# Minibinder variants against a bacterial acetyltransferase

Target, a bacterial acetyltransferase: MDWQYENGRIYSTDENGELMCEATFIRKENGEMDIDHTYVNPVLRGQGVAAQMMEVVAEYFRKEQLKTTATCSYANIWLKRHEKLYPDILSEDTSDQAVACKIDGKH

Starting minibinder: RAERLRRMYEEQIALYRRDPDEFVRRLARVSPRYARIMAEAEDNVGLSDEDLRMTMEYLIAQEAAQ

Here is the predicted structure of the unmutated complex.
């Protein structure tokens, strides 16, 4: 697939300009990123395109020396599944995992 | 315990191939958080068989670690 890189967005379109897949990310106040949206066009679903897109995104963050969290559901699980392959792009900020103090109730 | 949970997830993966909405409903009875994650992922990107397998293996490993 032909990948397009814009500020806060990595995506691909077909020959007619129809959006085929997209990942967006925002810069947080600490200077790190958060992947907040992923999309695959229904015509491409079930074919591993989402995983291919995440590899492109992860390699981009590695090249740019960026660290990220993910509030997008797919990206969140994908990064956790691949934490041994991409530890260098994973944020040390565990705030999306910090609910444990509230869940435990001791605080 | 982890082995029994793994067999349960393997049966649920087969259900996903037949009826994804029923799979999500059943997963929600065990883990509402992961059911929501899976449903949102399916809605946005559509899970491949490989995505589903790797995700279930990850979830099984997380349950075994606790």
């Amino acid at each position: 697939m032909d990948w397009q890189y814009e500020n806060g967005r990595i995506y691909s379109t077909d020959e007619n300009g129809e959006l085929m897949c997209e990942a967006t990310f925002i810069r947080k106040e600490n200077g790190e990123m958060d992947i907040d949206h992923t999309y695959v066009n229904p015509v491409l679903r079930g074919q591993g395109v989402a995983a291919q897109m995440m590899e492109v995104v992860a390699e981009y963050f590695r090249k740019e020396q960026l660290k990220t969290t993910a509030t997008c559901s797919y990206a969140n699980i994908w990064l956790k599944r691949h934490e041994k392959l991409y530890p260098d792009i994973l944020s040390e900020d565990t705030s999306d995992q910090a609910v444990a103090c509230k869940i435990d109730g001791k605080h | 315990r982890a082995e029994r949970l793994r067999r349960m997830y393997e049966e649920q993966i087969a259900l996903y191939r037949r009826d994804p909405d029923e799979f999500v409903r059943r997963l929600a009875r065990v883990s509402p958080r992961y059911a929501r994650i899976m449903a949102e992922a399916e809605d946005n990107v559509g899970l491949s068989d490989e995505d589903l397998r790797m995700t279930m293996e990850y979830l099984i490993a997380q349950e075994a670690a606790q």

All structures and binding outcomes here come from computation, not from measurement.

## The end of helix 3 and the adjoining loop

Round 1 changes binder Asn44 to Tyr, and the calculation strongly disfavors it against the starting design, which is the initial reference. Asn44, near the end of helix 3, makes a backbone-to-backbone hydrogen bond with target Val40 and a backbone hydrogen bond to target Arg45. The Tyr variant has no reliable placement on the target. Although these bonds involve the main chain, a bulky ring may prevent the close approach they need.

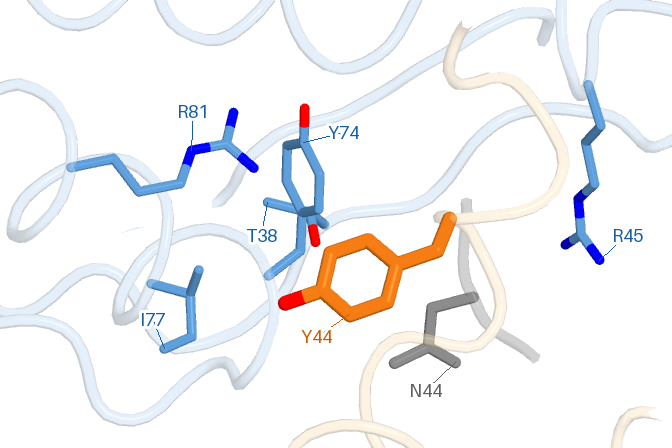
Binder Asn44 to Tyr, overlaid on the earlier pose, with the old side chain gray, the new one orange, and target residues including Thr38, Arg45 and Tyr74 blue. Dashes in these pictures mark polar contacts in a single prediction; some don't hold up in repeat predictions, and the text doesn't count them.

In round 2, binder Gly46 to Asn underperforms in silico. This loop glycine only grazes target Arg45 and Gly46, yet replacing it leaves the binding mode uncertain. The loop may need a backbone shape or a tight clearance that glycine allows most easily.

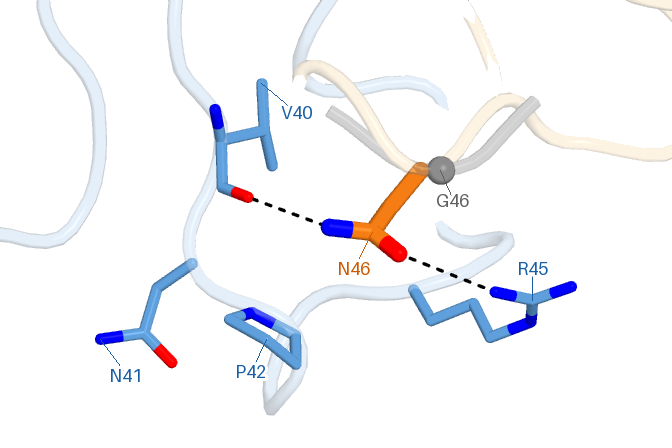
Binder Gly46 to Asn, with target Val40, Asn41, Pro42 and Arg45.

## Helix 3 along target Ser73, Tyr74 and Ile77

Round 3 tries binder Ile37 to Gln, and the modelled interaction gets stronger. Ile37 rests against target Ser73 and Ile77. Gln keeps that packing and adds a hydrogen bond to target Asn76, while binder Tyr34 loses its contact with Ile77. The amide probably suits this partly polar stretch of target helix, and the variant becomes the reference.

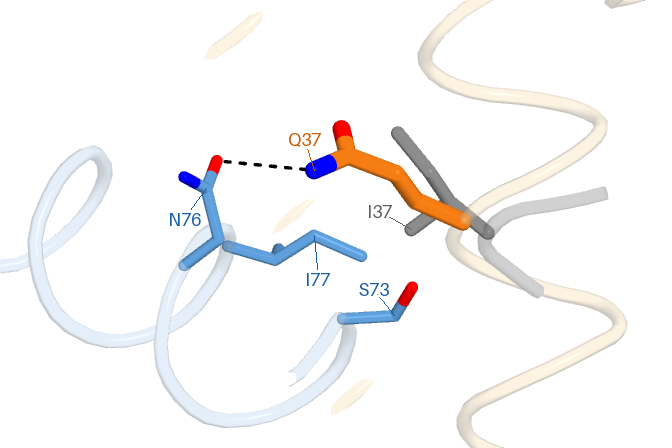
Binder Ile37 to Gln, with target Ser73, Asn76 and Ile77.

Binder Ala41 to Leu, in round 4, is far inferior by the score. The alanine methyl lies against target Tyr74, and with Leu no dependable complex emerges. The likely reason is that helix 3 passes too close to the ring to admit a larger side chain.

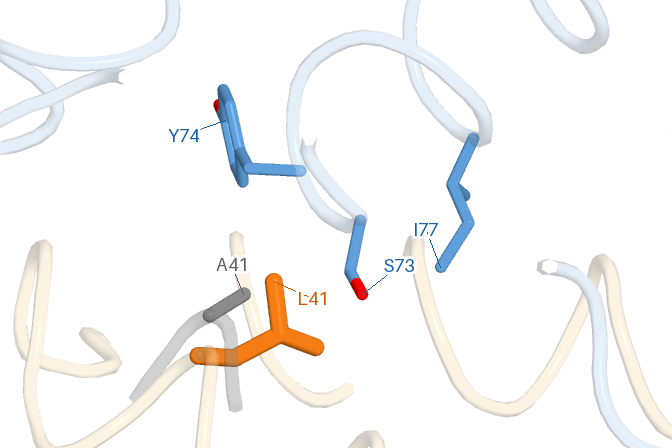
Binder Ala41 to Leu, with target Ser73, Tyr74 and Ile77.

Round 5 changes binder Val45 to Lys, which is predicted to be very harmful. Val45 nestles among target Thr38, Tyr39, Val40, Ala50 and Tyr74, a largely nonpolar pocket where a strand meets helices. The Lys variant cannot be placed with confidence. A long, charged side chain would presumably fit poorly there and pay heavily for leaving water.

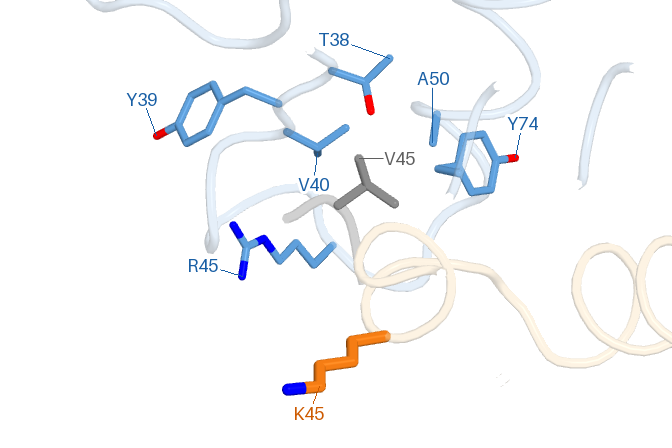
Binder Val45 to Lys, overlaid on the earlier pose, with target Thr38, Tyr39, Val40, Arg45, Ala50 and Tyr74.

## The edges near target Arg45 and Arg81

Round 6 combines binder Glu42 to Val, Glu57 to Asp and Gln62 to Glu, and the set is disfavored by the calculation. Position 42 only brushes target Arg45 with either residue, and position 62 holds no lasting contact. Asp57 comes to rest on target Arg81, and binder Glu40 gains packing on target Ser73. Binder Arg33 no longer sits near the like charge of target Lys80, but binder Asp51 loses its salt bridge and backbone hydrogen bond to Arg81. That loss may outweigh the gains, though no single change can be blamed from this round.

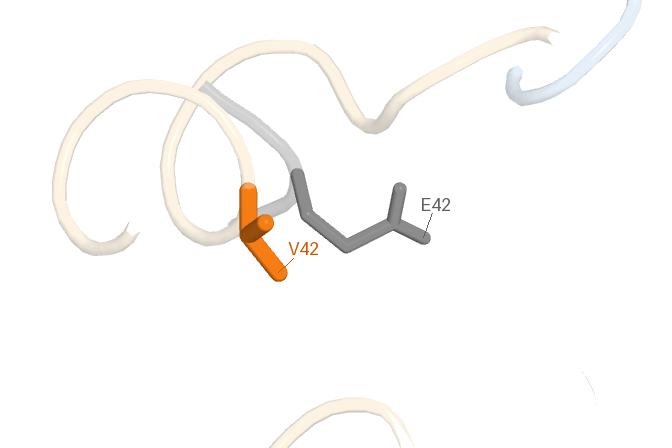
Binder Glu42 to Val, with no target residue near enough to be drawn.

Round 7 makes binder Glu42 to Val alone, and the modelled interaction gets much weaker. The binder no longer settles into a credible position, which the faint contact of Glu42 with target Arg45 does not explain. Valine's low helix propensity or the loss of negative charge could contribute. It is unclear why the same change costs less as part of round 6.

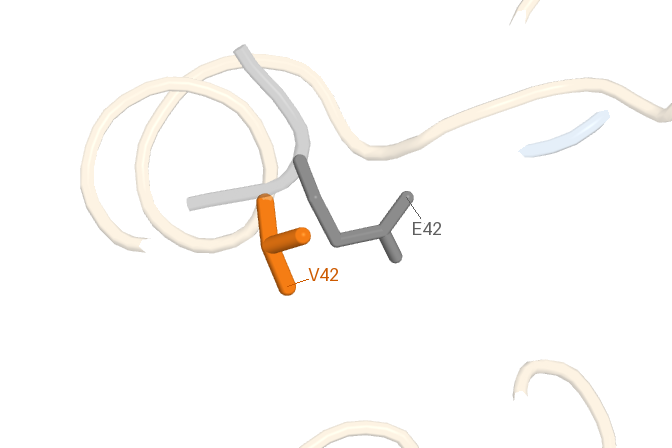
Binder Glu42 to Val, shown with no target residue in drawing range.

## Helices 3 and 4 around target Tyr74 and Ile77

Round 8 brings together binder Gln37 to Ile, Thr55 to Val and Gln62 to Glu, and the variant outperforms the reference in silico. The binder shifts on the target. Ile37 now lies against target Val99, giving up the contacts Gln made with Ser73, Asn76 and Ile77. Val55 keeps the packing of Thr55 on target Ile77 but loses the hydrogen bond to target Arg81. Position 62, previously out of steady contact, just reaches target Gln97.

Elsewhere, binder Met54 gains packing against target Tyr74, Ile77 and Trp78, and binder Arg33 is no longer close to target Lys80. Binder Ala41 loosens from Tyr74, and binder Asp51 loses its backbone hydrogen bond to Arg81. Better nonpolar packing by helix 4 is a plausible explanation, but the credit belongs to the set, and it does not show that Ile beats Gln at position 37. All three changes pass into the new reference.

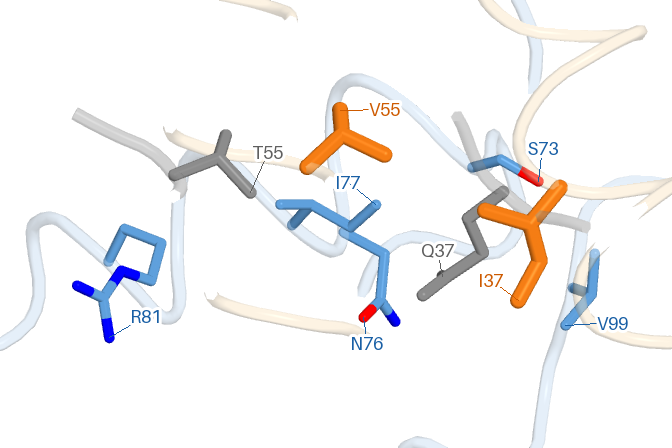
Binder Gln37 to Ile and Thr55 to Val, with target Ser73, Asn76, Ile77, Arg81 and Val99.

In round 9, binder Ala41 to Asn is strongly disfavored by the calculation. Ala41 now only skims target Tyr74, but Asn still leaves the complex without a trustworthy arrangement. Nonpolar Leu and polar Asn fare alike, which suggests that size matters more than polarity here.

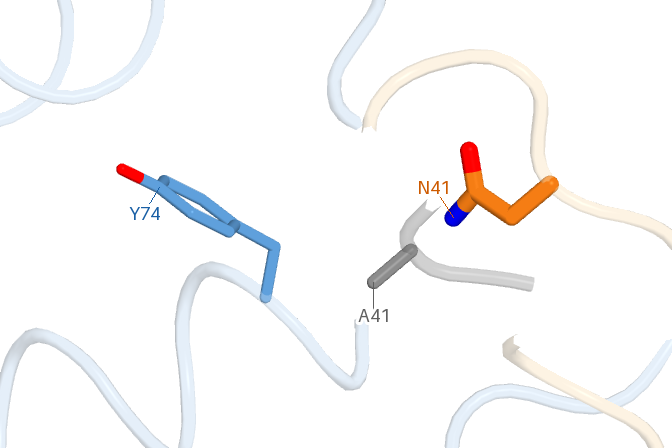
Binder Ala41 to Asn, overlaid on the earlier pose, with target Tyr74.

Round 10 changes binder Asp43 to Ala, Val45 to Ile and Asp51 to Glu, and the result is inferior by the score. Ala43 keeps the backbone hydrogen bond to target Arg45 and adds packing on target Ile103. Ile45 retains target Val40, Ala50 and Tyr74 and gains a backbone hydrogen bond to Arg45, but loses Thr38 and Tyr39. Where Asp51 packs against Tyr74 and hydrogen-bonds to it, Glu51 instead lies on target Gly48 and Ala51 and bonds to the backbone of Ala50 and Ala51.

Binder Glu42 also gains a backbone hydrogen bond to target Arg45, binder Val55 and Tyr58 pick up target Tyr74 and Arg81 respectively, and binder Met54 loses target Ile77. New contacts evidently do not guarantee a better prediction. The longer side chains at 45 and 51 may disturb the fit around Tyr74, though their effects cannot be separated from each other or from Ala43.

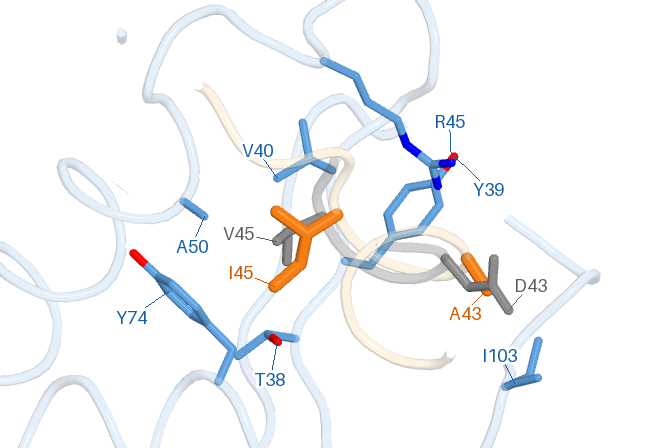
Binder Val45 to Ile and Asp43 to Ala, with target residues including Thr38, Tyr39, Arg45, Tyr74 and Ile103.

With binder Glu40 to Ile, in round 11, the modelled interaction gets weaker. Glu40 hydrogen-bonds to target Ser73 and lies against target Ala100, whereas Ile makes only glancing contact with target Ser73 and His107. A hydrocarbon side chain cannot accept a bond from the serine hydroxyl, and a new hydrogen bond between binder Tyr58 and target Lys80 apparently does not compensate.

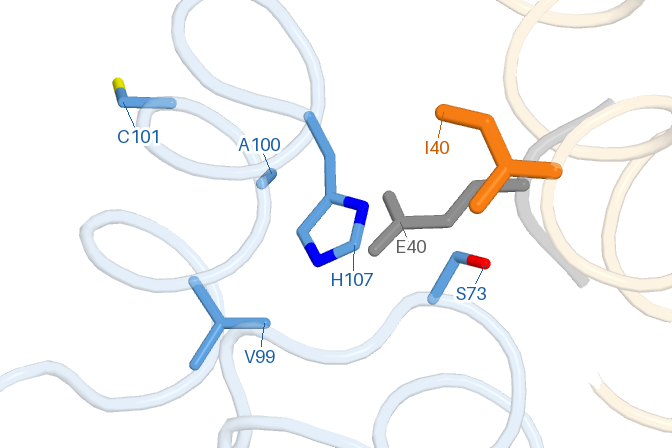
Binder Glu40 to Ile, with target Ser73, Val99, Ala100, Cys101 and His107.

## The target strand at Val40

Round 12 tests binder Asn44 to Trp, which underperforms by a wide margin in silico. In the reference, Asn44 still makes its backbone hydrogen bonds with target Val40 and Arg45, while the Trp variant yields no convincing complex. Together with Tyr in round 1, this suggests that large aromatic side chains are incompatible with the backbone pairing at this strand.

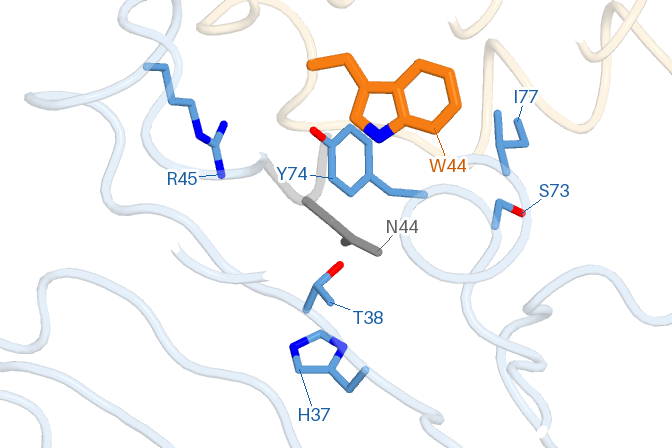
Binder Asn44 to Trp, overlaid on the earlier pose, with target residues including His37, Thr38, Arg45 and Tyr74.

## The periphery of the interface

Binder Glu62 to Asn, the change in round 13, is predicted to be harmful. The light touch on target Gln97 disappears, while binder Glu57 gains packing on target Arg81. These contacts explain little, but the negative charge of Glu62 may act at a distance, given the target's Lys80 and Arg81 opposite helix 4.

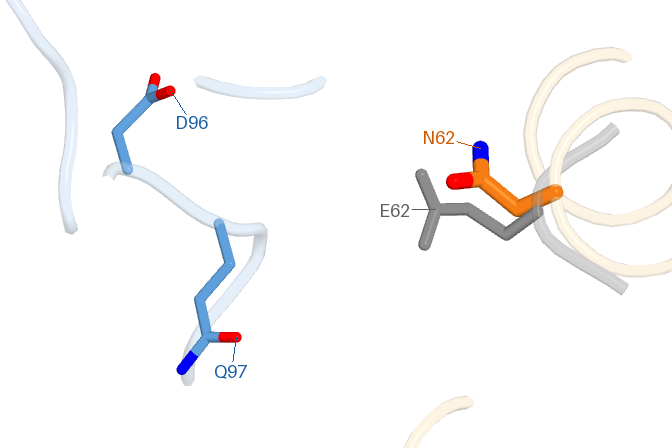
Binder Glu62 to Asn, with target Asp96 and Gln97.

Round 14 changes binder Pro32 to Glu and is favored by the calculation. Neither residue keeps a stable contact with the target, so the contacts offer no explanation. Glu may alter the early part of helix 3 or improve the overall charge match with the site. This variant becomes the reference.

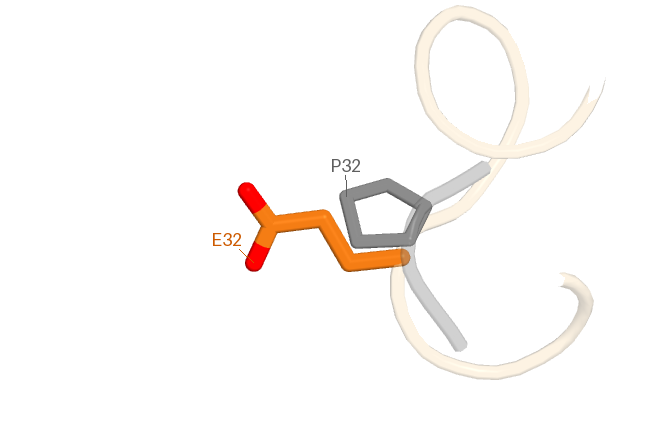
Binder Pro32 to Glu, with no target residue close enough to appear.

Round 15 applies binder Glu42 to Val to this reference, and the variant is far inferior by the score. Both residues merely graze target Arg45, and binder Tyr58 gains a hydrogen bond to target Lys80, so the contacts again fail to account for the result. The agreement with round 7 points to an indirect cost, perhaps in helix stability or charge.

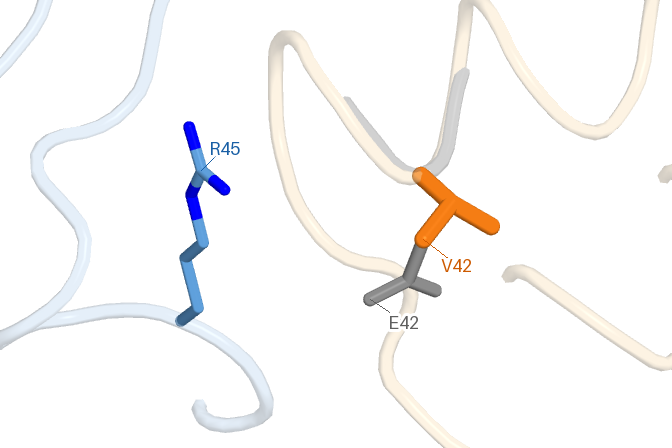
Binder Glu42 to Val, with target Arg45.

## From the target strand to the Tyr74–Arg81 helix

Round 16 combines binder Glu42 to Tyr, Asn44 to Trp and Tyr58 to Leu, and the modelled interaction gets much weaker. In the reference, Glu42 lies at the fringe of target Arg45, Asn44 pairs with the backbone of target Val40, and Tyr58 leans on target Ile77 and Lys80. The variant's position is too uncertain for contacts to be assigned. Round 12 suggests that Trp44 could be enough to cause this, so the other two changes cannot be judged.

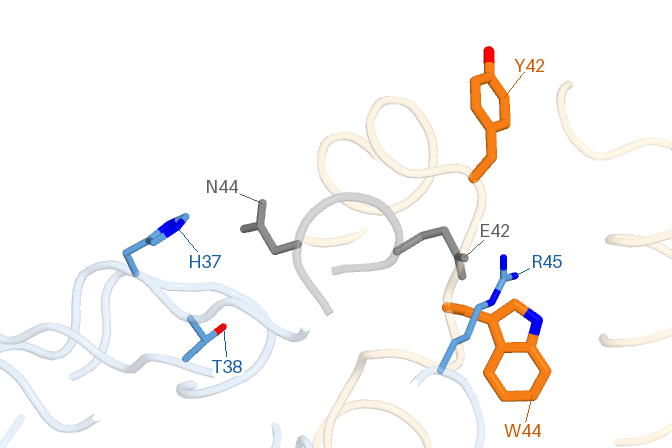
Binder Asn44 to Trp and Glu42 to Tyr, overlaid on the earlier pose, with target His37, Thr38 and Arg45.

In round 17, binder Glu57 to Asp is predicted to be very harmful. Both residues form a salt bridge with target Arg81, so no lost contact explains the outcome. The shorter Asp may make that bridge with poorer geometry, and it is generally less favorable within a helix. The same change is also part of the disfavored set in round 6.

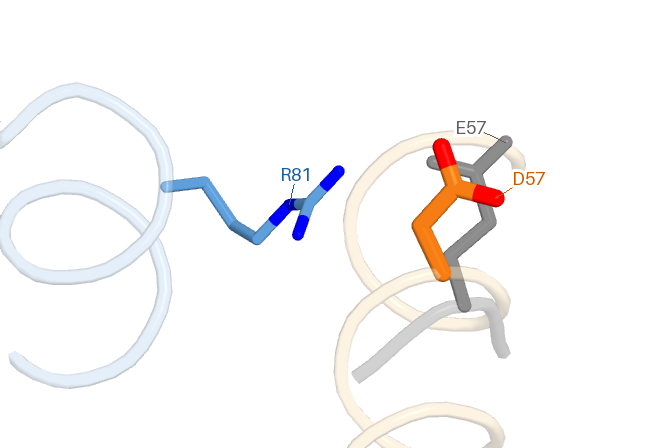
Binder Glu57 to Asp, with target Arg81.

Round 18 changes binder Ile37 to Glu, Asp51 to Glu and Glu62 to Val, and the calculation strongly disfavors the combination. Beforehand, Ile37 lightly touches target Ser73 and Ile77, Asp51 packs against and hydrogen-bonds to target Tyr74, and Glu62 has no persistent partner. Afterwards, no well-defined binding mode remains. Glu51 also appears in round 10, and removing the charge at 62 echoes round 13, so both are suspects, but none of the changes is isolated.

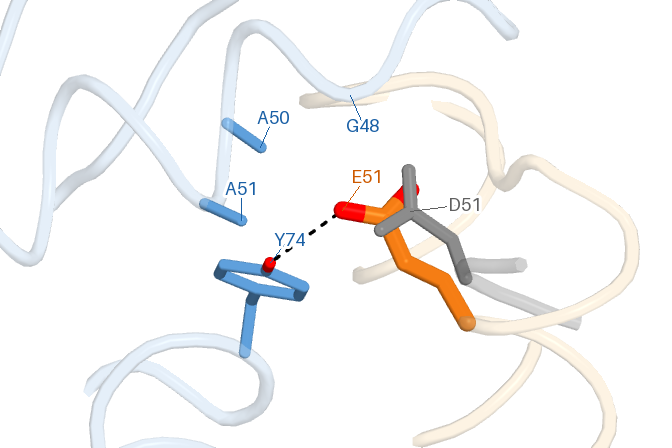
Binder Asp51 to Glu, with target Gly48, Ala50, Ala51 and Tyr74.

## The interface as a whole

The best design of the series is the reference from round 14: RAERLRRMYEEQIALYRRDPDEFVRRLARVSERYARIMAEAEDNVGLSDEDLRMVMEYLIAEEAAQ

It is far superior to the start by the score, and its interface is predicted with confidence. It carries binder Pro32 to Glu, Thr55 to Val and Gln62 to Glu, with position 37 back at its starting Ile.

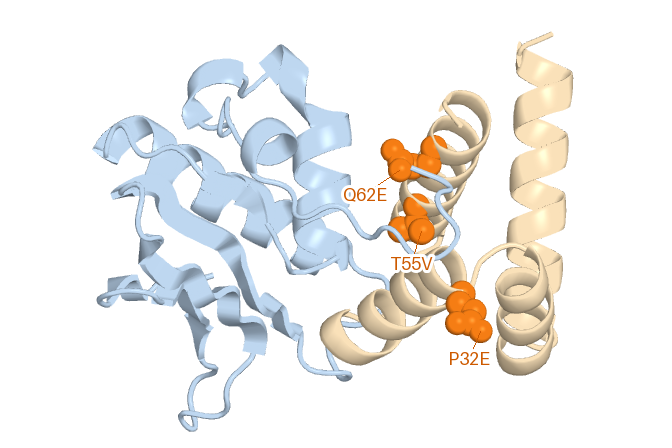
The whole final complex, with the target pale blue, the binder pale orange, and the changed binder side chains Glu32, Val55 and Glu62 as orange spheres.

The predictions favor a binder that fits closely around target Tyr74 and the neighboring strand. A compact nonpolar side chain at binder position 45, here Val, fills the pocket of target Thr38, Val40, Ala50 and Tyr74, while the modestly sized binder Asn44 pairs its backbone with Val40. Binder Leu47 and Asp51 both lie against Tyr74, the short acid adding a hydrogen bond, and binder Ser48 meets target Gly46.

On helix 4, the calculations favor nonpolar and aromatic cover for the target helix: binder Met54 across target Tyr74, Ile77, Trp78 and Arg81, binder Val55 on Ile77, and binder Tyr58 on Ile77 and Lys80. Around this core they prefer glutamate, with binder Glu40 bonding to target Ser73 and binder Glu57 pairing with target Arg81. Glu is also preferred at binder positions 32, 42 and 62, despite little or no direct contact.

In the binder, the predictions argue against aromatic bulk at 44, Lys at 45, larger residues in place of Ala41 or Gly46, Ile at 40 and Val at 42. Even conservative swaps call for caution, since Asp at 57 is strongly disfavored alone, and Ile at 45 and Glu at 51 appear only in disfavored combinations.